# Fitting a nanobody to a mixed-charge surface on GrpE

A surface that mixes acids, bases and nonpolar patches poses an awkward problem: a charge placed to meet one side chain may land beside another of its own sign. The site considered here, on the protein GrpE from Oscillospiraceae, is such a surface, assembled from a helix, a strand and nearby loops. The binder is a nanobody. All structures and effects on binding described here come from computer prediction, and none from experiment.

Target sequence: MTAPQTEQEEAVNETPDAADEMRAQLEALKKENEELSDRLYRTAAEFDNYKKRTAKEKQELSSFAKGVCIKEMLTASDNFERALGVPCKDEEFKKGMEMIFNQLCEAFSRVGVKEIEALGNPFDPNFHHAIKQVEDESFGENIVCEVLQKGYELDGHVIRHAMVVVANP

Starting nanobody: QVQLQESGGGLVQPGGSLRLSCAASGDISSIRLLGWYRQSPGKQRELVATISSDGRTDHVYSVKGRFTISRENAKNAWYLQMNSLKPEDTGVYYCHARFYSGGGSWGQGTQVTVSS

Residues are numbered sequentially along each chain, not by an antibody scheme. At the start, the nanobody's CDR2 meets the target's R82, L119 and the stretch from E146 to L148. CDR1 also reaches target E146, CDR3 pairs with target D136, and the framework lies against the target's loops. Each round mutates the template, the best design so far.

## Round 1: T57→R/Y100→R

T57→R/Y100→R is predicted to boost binding over the starting design. In CDR2, T57 only grazes target K150, whereas R57 rests against G85 on the target helix and makes a backbone hydrogen bond with K150. Position 100, in CDR3, has no lasting contact before or after.

Elsewhere, binder R71 gains contact with target P87 and binder N73 hydrogen-bonds to the backbone of target C88, while binder W106 leaves target S138. The longer reach of R57 is a plausible cause, although neither mutation is tested alone. Both enter the template.

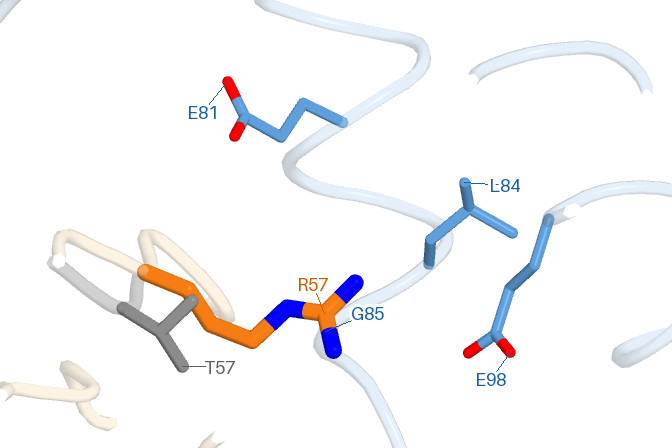
T57→R near target E81, L84, G85 and E98, with the old side chain in gray, the new one in orange and target residues in blue. In every panel, a dashed line is a polar contact in that particular model; the text follows the consensus of the predictions, so the two can differ.

## Round 2: L33→F/D58→S

With L33→F/D58→S, predicted binding is far weaker. In the template, L33 of CDR1 lies against target E146, and D58 of CDR2 touches target L119 and V147 near the like charge of E115. The variant cannot be placed reliably. The phenyl ring may be too bulky, or serine may sacrifice packing, and this pair cannot distinguish the two. The template is unchanged.

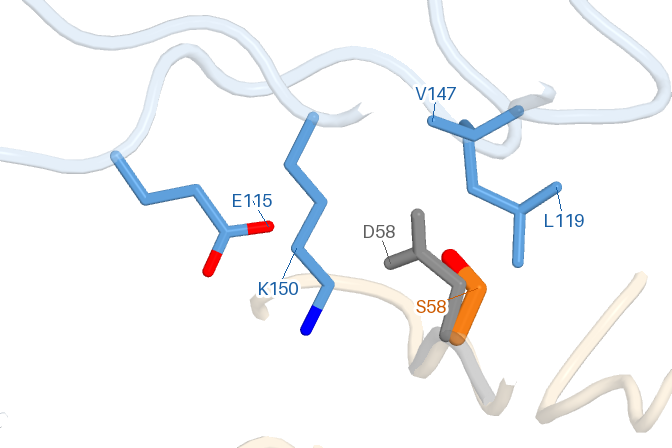
D58→S, overlaid on the template's pose, with target E115, L119, V147 and K150.

## Round 3: G55→D/R57→L

The calculation strongly disfavors G55→D/R57→L, and neither is kept. G55 of CDR2 brushes target E81, R82, G85 and V86, while binder R57 supplies the contacts with G85 and K150. No dependable structure emerges for the variant. By inference, aspartate could crowd the helix end near acidic E81, and leucine lacks arginine's reach and charge.

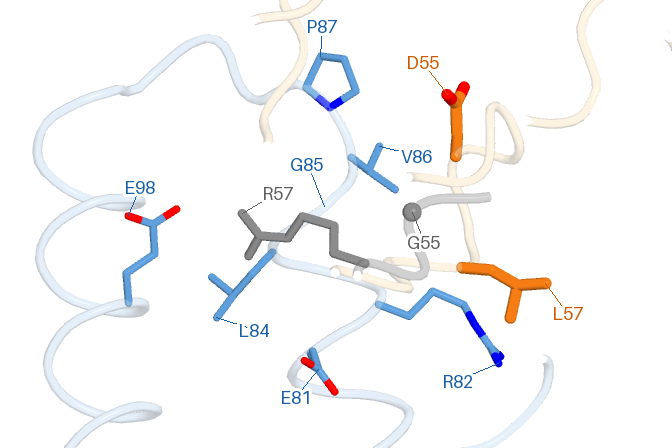
G55→D/R57→L, superimposed on the template's pose, near target E81, R82, G85 and V86.

## Round 4: I51→L/R56→K

I51→L/R56→K brings a large predicted loss and is set aside. Binder I51 has only glancing contact with target G85. Binder R56 forms a salt bridge with target E146 and lies against L148 and the similarly charged R82. Both CDR2 mutations are conservative, yet the variant's placement becomes uncertain, and the contacts do not explain why.

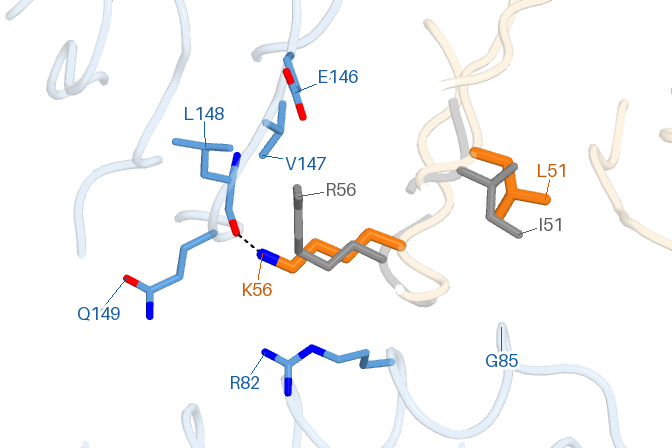
I51→L/R56→K beside target R82, G85, E146 and L148.

## Round 5: L33→G/G55→N

L33→G/G55→N underperforms badly in silico, so the template stands. One mutation deletes the side chain that meets target E146, and the other adds an amide where the binder skims the helix end. With no trustworthy model of the complex, a cavity at the first site and crowding at the second remain conjectures.

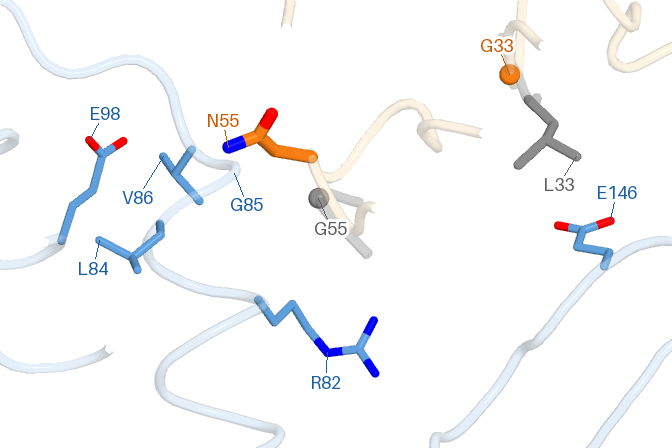
L33→G/G55→N with target R82, G85, V86 and E146.

## Round 6: R56→E/R98→Y

R56→E/R98→Y is predicted to diminish binding sharply and is dropped. In this template, R56 of CDR2 and R98 of CDR3 each form a salt bridge with target E146. The variant, which finds no convincing orientation, removes both positive charges and puts an acid in place of one. Repulsion from E146 may contribute.

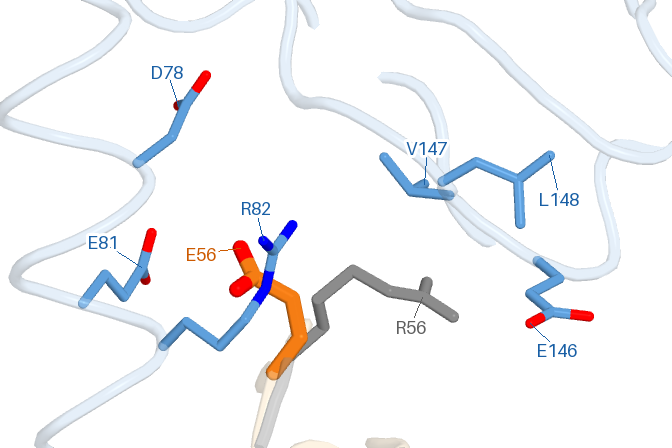
R56→E, laid onto the template's pose, among target E81, R82, E146 and L148.

## Round 7: D54→Y/R57→T

For D54→Y/R57→T, predicted binding is much weaker, and the template is retained. D54 of CDR2 lies against target R82 and forms a salt bridge that tyrosine cannot reproduce. T57 restores the starting residue, which lacks arginine's packing against target G85. The variant has no reliable placement, whereas the starting design has one with T57, so suspicion falls mainly on D54→Y.

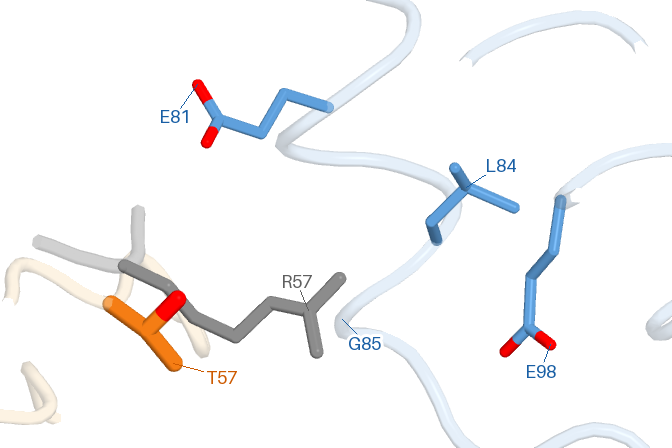
R57→T next to target E81, L84, G85 and E98.

## Round 8: R32→P/D58→G

R32→P/D58→G is heavily disfavored by the calculation and goes no further. Proline removes the charge with which CDR1 pairs with target E146, and it restricts the backbone. Glycine removes the side chain that touches target L119 and V147. Either could matter, but the new arrangement is too uncertain to interpret.

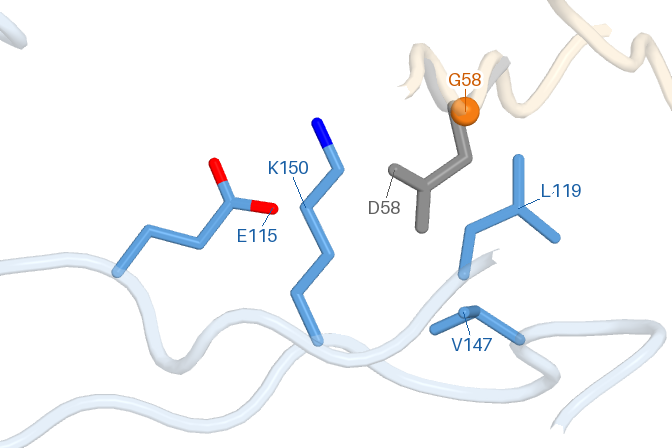
D58→G, placed on the template's pose, with target E115, L119, V147 and K150.

## Round 9: D54→N/R56→G

D54→N/R56→G gives a steep predicted loss, leaving the template as it is. Asparagine keeps roughly the shape of binder D54 but lacks the charge that pairs with target R82. Glycine gives up the bridge from binder R56 to target E146, along with its packing against R82 and L148. The complex is poorly defined, and this round alone cannot apportion the loss.

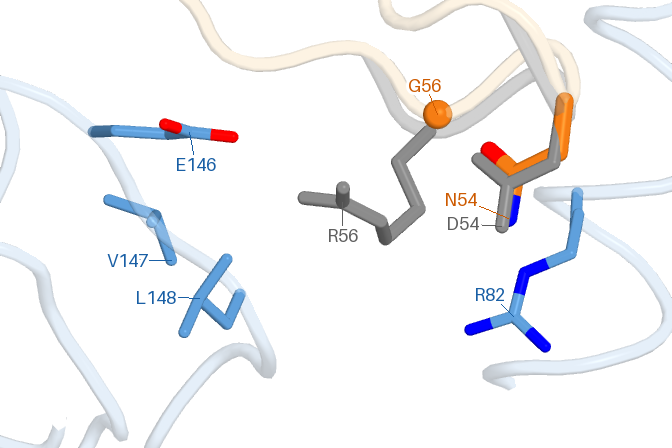
D54→N/R56→G, overlaid on the template's pose, facing target R82, E146, V147 and L148.

## Round 10: R32→H/G55→P

The pair R32→H/G55→P underperforms by a wide margin in silico and is discarded. Histidine is shorter than arginine and mostly neutral, making it an unlikely substitute in the salt bridge with target E146. Proline forbids many backbone angles open to glycine and may distort CDR2 beside the target helix. No credible structure is available to check either idea.

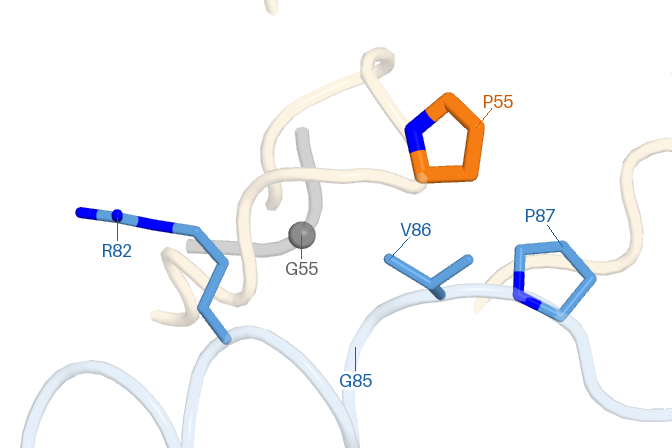
G55→P, superimposed on the template's pose, beside target R82, G85, V86 and P87.

## Round 11: L33→N/G55→D

Predicted binding is far weaker after L33→N/G55→D, and neither mutation is retained. Asparagine makes the side chain against target E146 polar, while aspartate again adds bulk and charge near target R82 and G85. The variant has no clear placement. Every replacement of binder G55 so far accompanies a large loss, which suggests a need for glycine, although each comes with a second mutation.

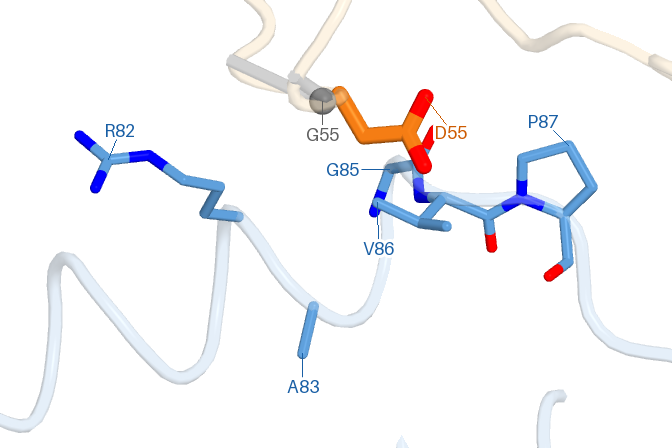
G55→D, laid onto the template's pose, near target R82, A83, G85, V86 and P87.

## Round 12: R32→K/L33→I

R32→K/L33→I is predicted to diminish binding greatly, so the template stays. Binder K32 keeps the salt bridge with target E146, and I33 still lies against that residue. However, K32 sits near the like charge of target K132, and the contacts of binder R71 and N73 with target P87 and C88 disappear.

A new hydrogen bond from binder R98 to the backbone of target C145 evidently does not compensate. Small changes of shape in CDR1 may shift the nanobody enough to disturb distant contacts.

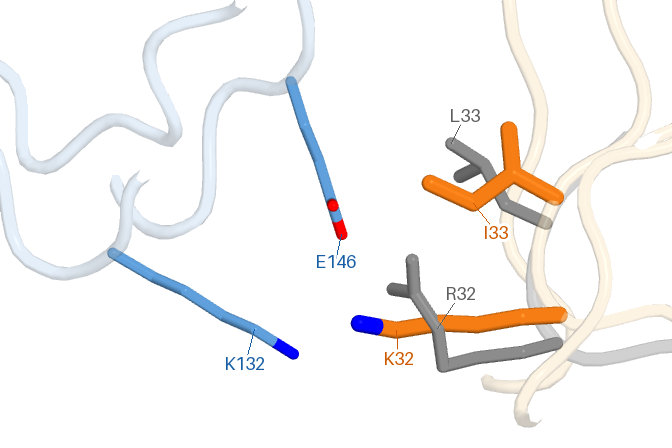
R32→K/L33→I with target K132 and E146.

## Round 13: R56→G/D58→S

R56→G/D58→S brings a large predicted gain. Binder G56 merely grazes target R82, giving up arginine's packing and its bridge to E146 but also ending the close approach of positive charges. Binder S58 keeps the contacts with target L119 and V147 without holding an acid near E115. In the framework, L47 gains contact with target C145, and K64 is no longer close to target K150.

Relief of repulsion probably outweighs the lost salt bridge, though the share of each mutation is unknown. Both appear in earlier losing pairs, which now points to their partners, L33→F in round 2 and D54→N in round 9, unless G56 and S58 help only together. This variant becomes the template.

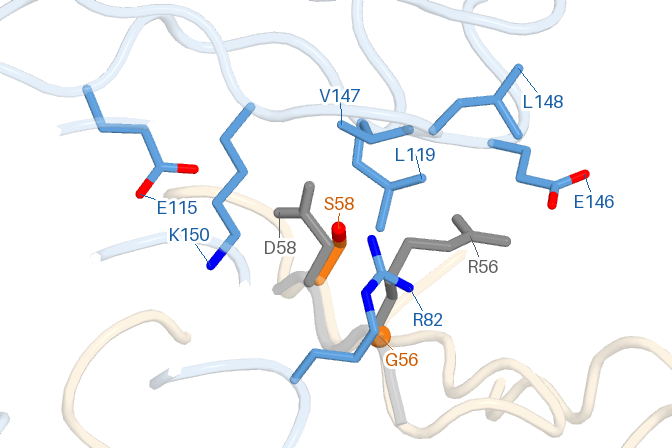
R56→G/D58→S among target R82, E115, L119, E146, V147 and K150.

## Round 14: G56→L/R57→Y

G56→L/R57→Y underperforms the new template in silico and is not adopted. Binder L56 packs against target R82 and L148. Binder Y57 keeps the contact with target G85 and the backbone hydrogen bond to K150, and also reaches E81. Yet binder D54 loses its packing against R82. Leucine may interfere with that pairing, or arginine's charge may suit the helix better; in either case, added contact does not ensure a gain.

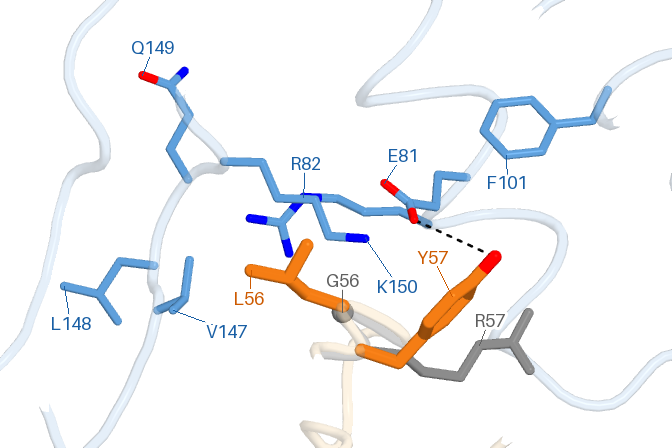
G56→L/R57→Y beside target E81, R82, L148 and K150.

## Round 15: L33→Y/D54→N

L33→Y/D54→N is strongly disfavored by the calculation, and the template holds. Tyrosine introduces a large ring where leucine meets target E146, and asparagine neutralizes the partner of target R82. The variant's orientation is unresolved, but the result fits the suspicions about an aromatic residue at binder position 33 and an uncharged one at 54.

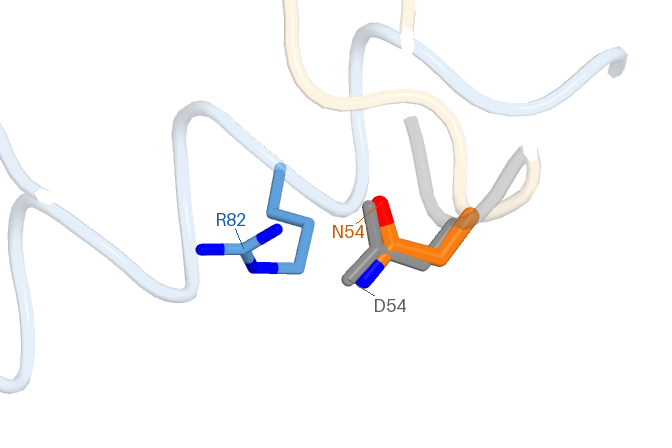
D54→N, placed on the template's pose, opposite target R82.

## Round 16: T50→V/G55→R

With T50→V/G55→R comes a large predicted loss, and both are dropped. T50 of CDR2 touches target L119, and valine preserves its size while removing its hydroxyl. Arginine is the more drastic change, adding length and positive charge where binder G55 skims target R82. Crowding and repulsion are plausible, though the complex cannot be modelled with confidence.

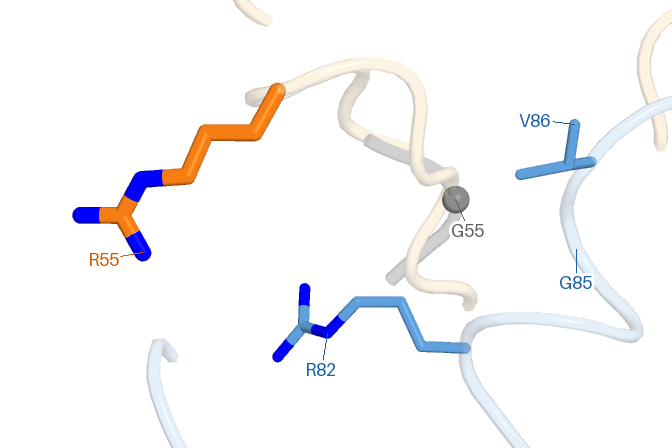
G55→R, overlaid on the template's pose, near target R82, G85 and V86.

## Round 17: S52→N/S58→R

S52→N/S58→R makes predicted binding much weaker, so both CDR2 serines stay. S52 lightly touches target R82, and S58 sits against target L119 and V147. No settled arrangement is found with the larger side chains. Arginine may fit that nonpolar patch poorly, or asparagine may disturb the loop near R82.

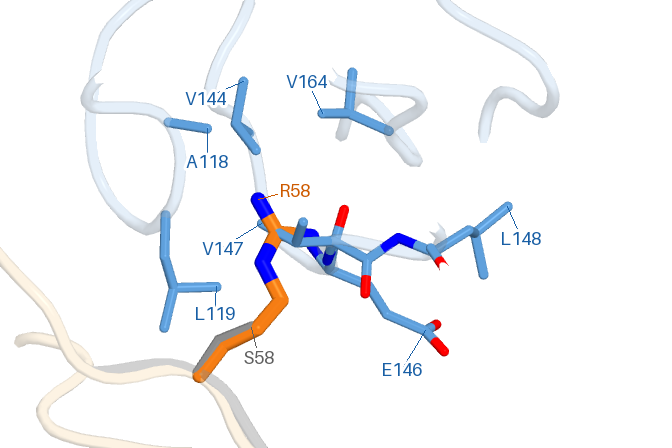
S58→R, superimposed on the template's pose, with target A118, L119, E146 and V147.

## Round 18: G55→I/R57→E

G55→I/R57→E is predicted to diminish binding severely and is not carried forward. Isoleucine puts a branched side chain where glycine passes the target helix. Glutamate reverses the charge of the residue resting on target G85, not far from acidic E81. Both are plausible liabilities, but the variant yields no reliable contacts to confirm them.

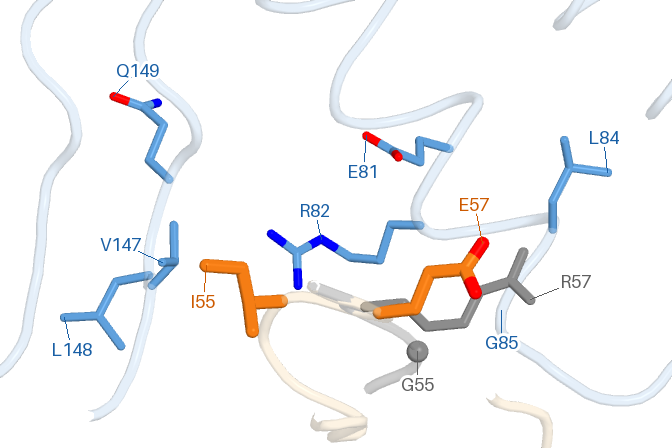
G55→I/R57→E, laid onto the template's pose, near target E81, R82, G85 and L148.

## What this surface asks of a binder

The best design is the template from round 13, carrying R56→G/T57→R/D58→S/Y100→R. It far outperforms the starting nanobody in silico, and its interface is predicted with moderate confidence.

Final nanobody: QVQLQESGGGLVQPGGSLRLSCAASGDISSIRLLGWYRQSPGKQRELVATISSDGGRSHVYSVKGRFTISRENAKNAWYLQMNSLKPEDTGVYYCHARFRSGGGSWGQGTQVTVSS

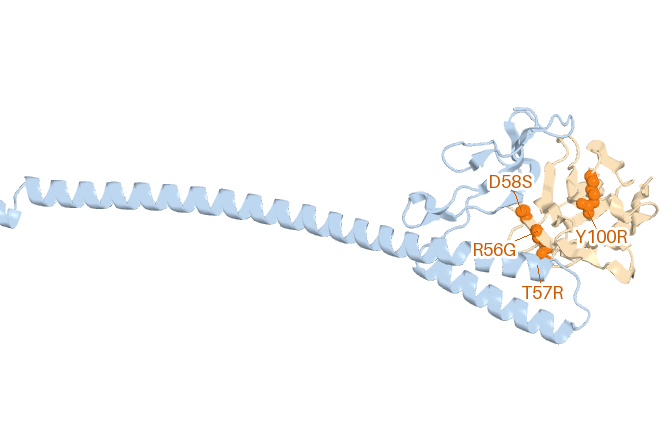
The final complex, with the target in pale blue, the binder in pale orange and side chains that differ from the start as orange spheres.

The predictions favor charges that have a clear partner. Binder R32 pairs with target E146, D54 with target R82, K64 with target E115, and R98 with target D136. Binder R57 rests on target G85 and makes a backbone hydrogen bond with K150. Nonpolar contact centers on target L119, covered by binder L47, T50, S58 and V60, and on target F139, covered by binder Y37 and L47, while binder Y61 meets target E117. The framework positions are never mutated, so their preferences remain untested.

In CDR2, the calculation favors small, neutral residues around the charged ones: glycine at 55 and 56, and serine at 58. In CDR1, it favors keeping arginine at 32 and leucine at 33, where even a pair of close substitutes fares poorly. The changes to avoid, on these predictions, are neutralizing D54, adding a side chain at 55, replacing R57, and placing like charges beside target R82 or E115. Because the mutations all come in pairs, each single-position preference is an inference. Together they suggest that, on this surface, a salt bridge can be worth surrendering when the side chain that makes it also sits beside a charge of its own sign.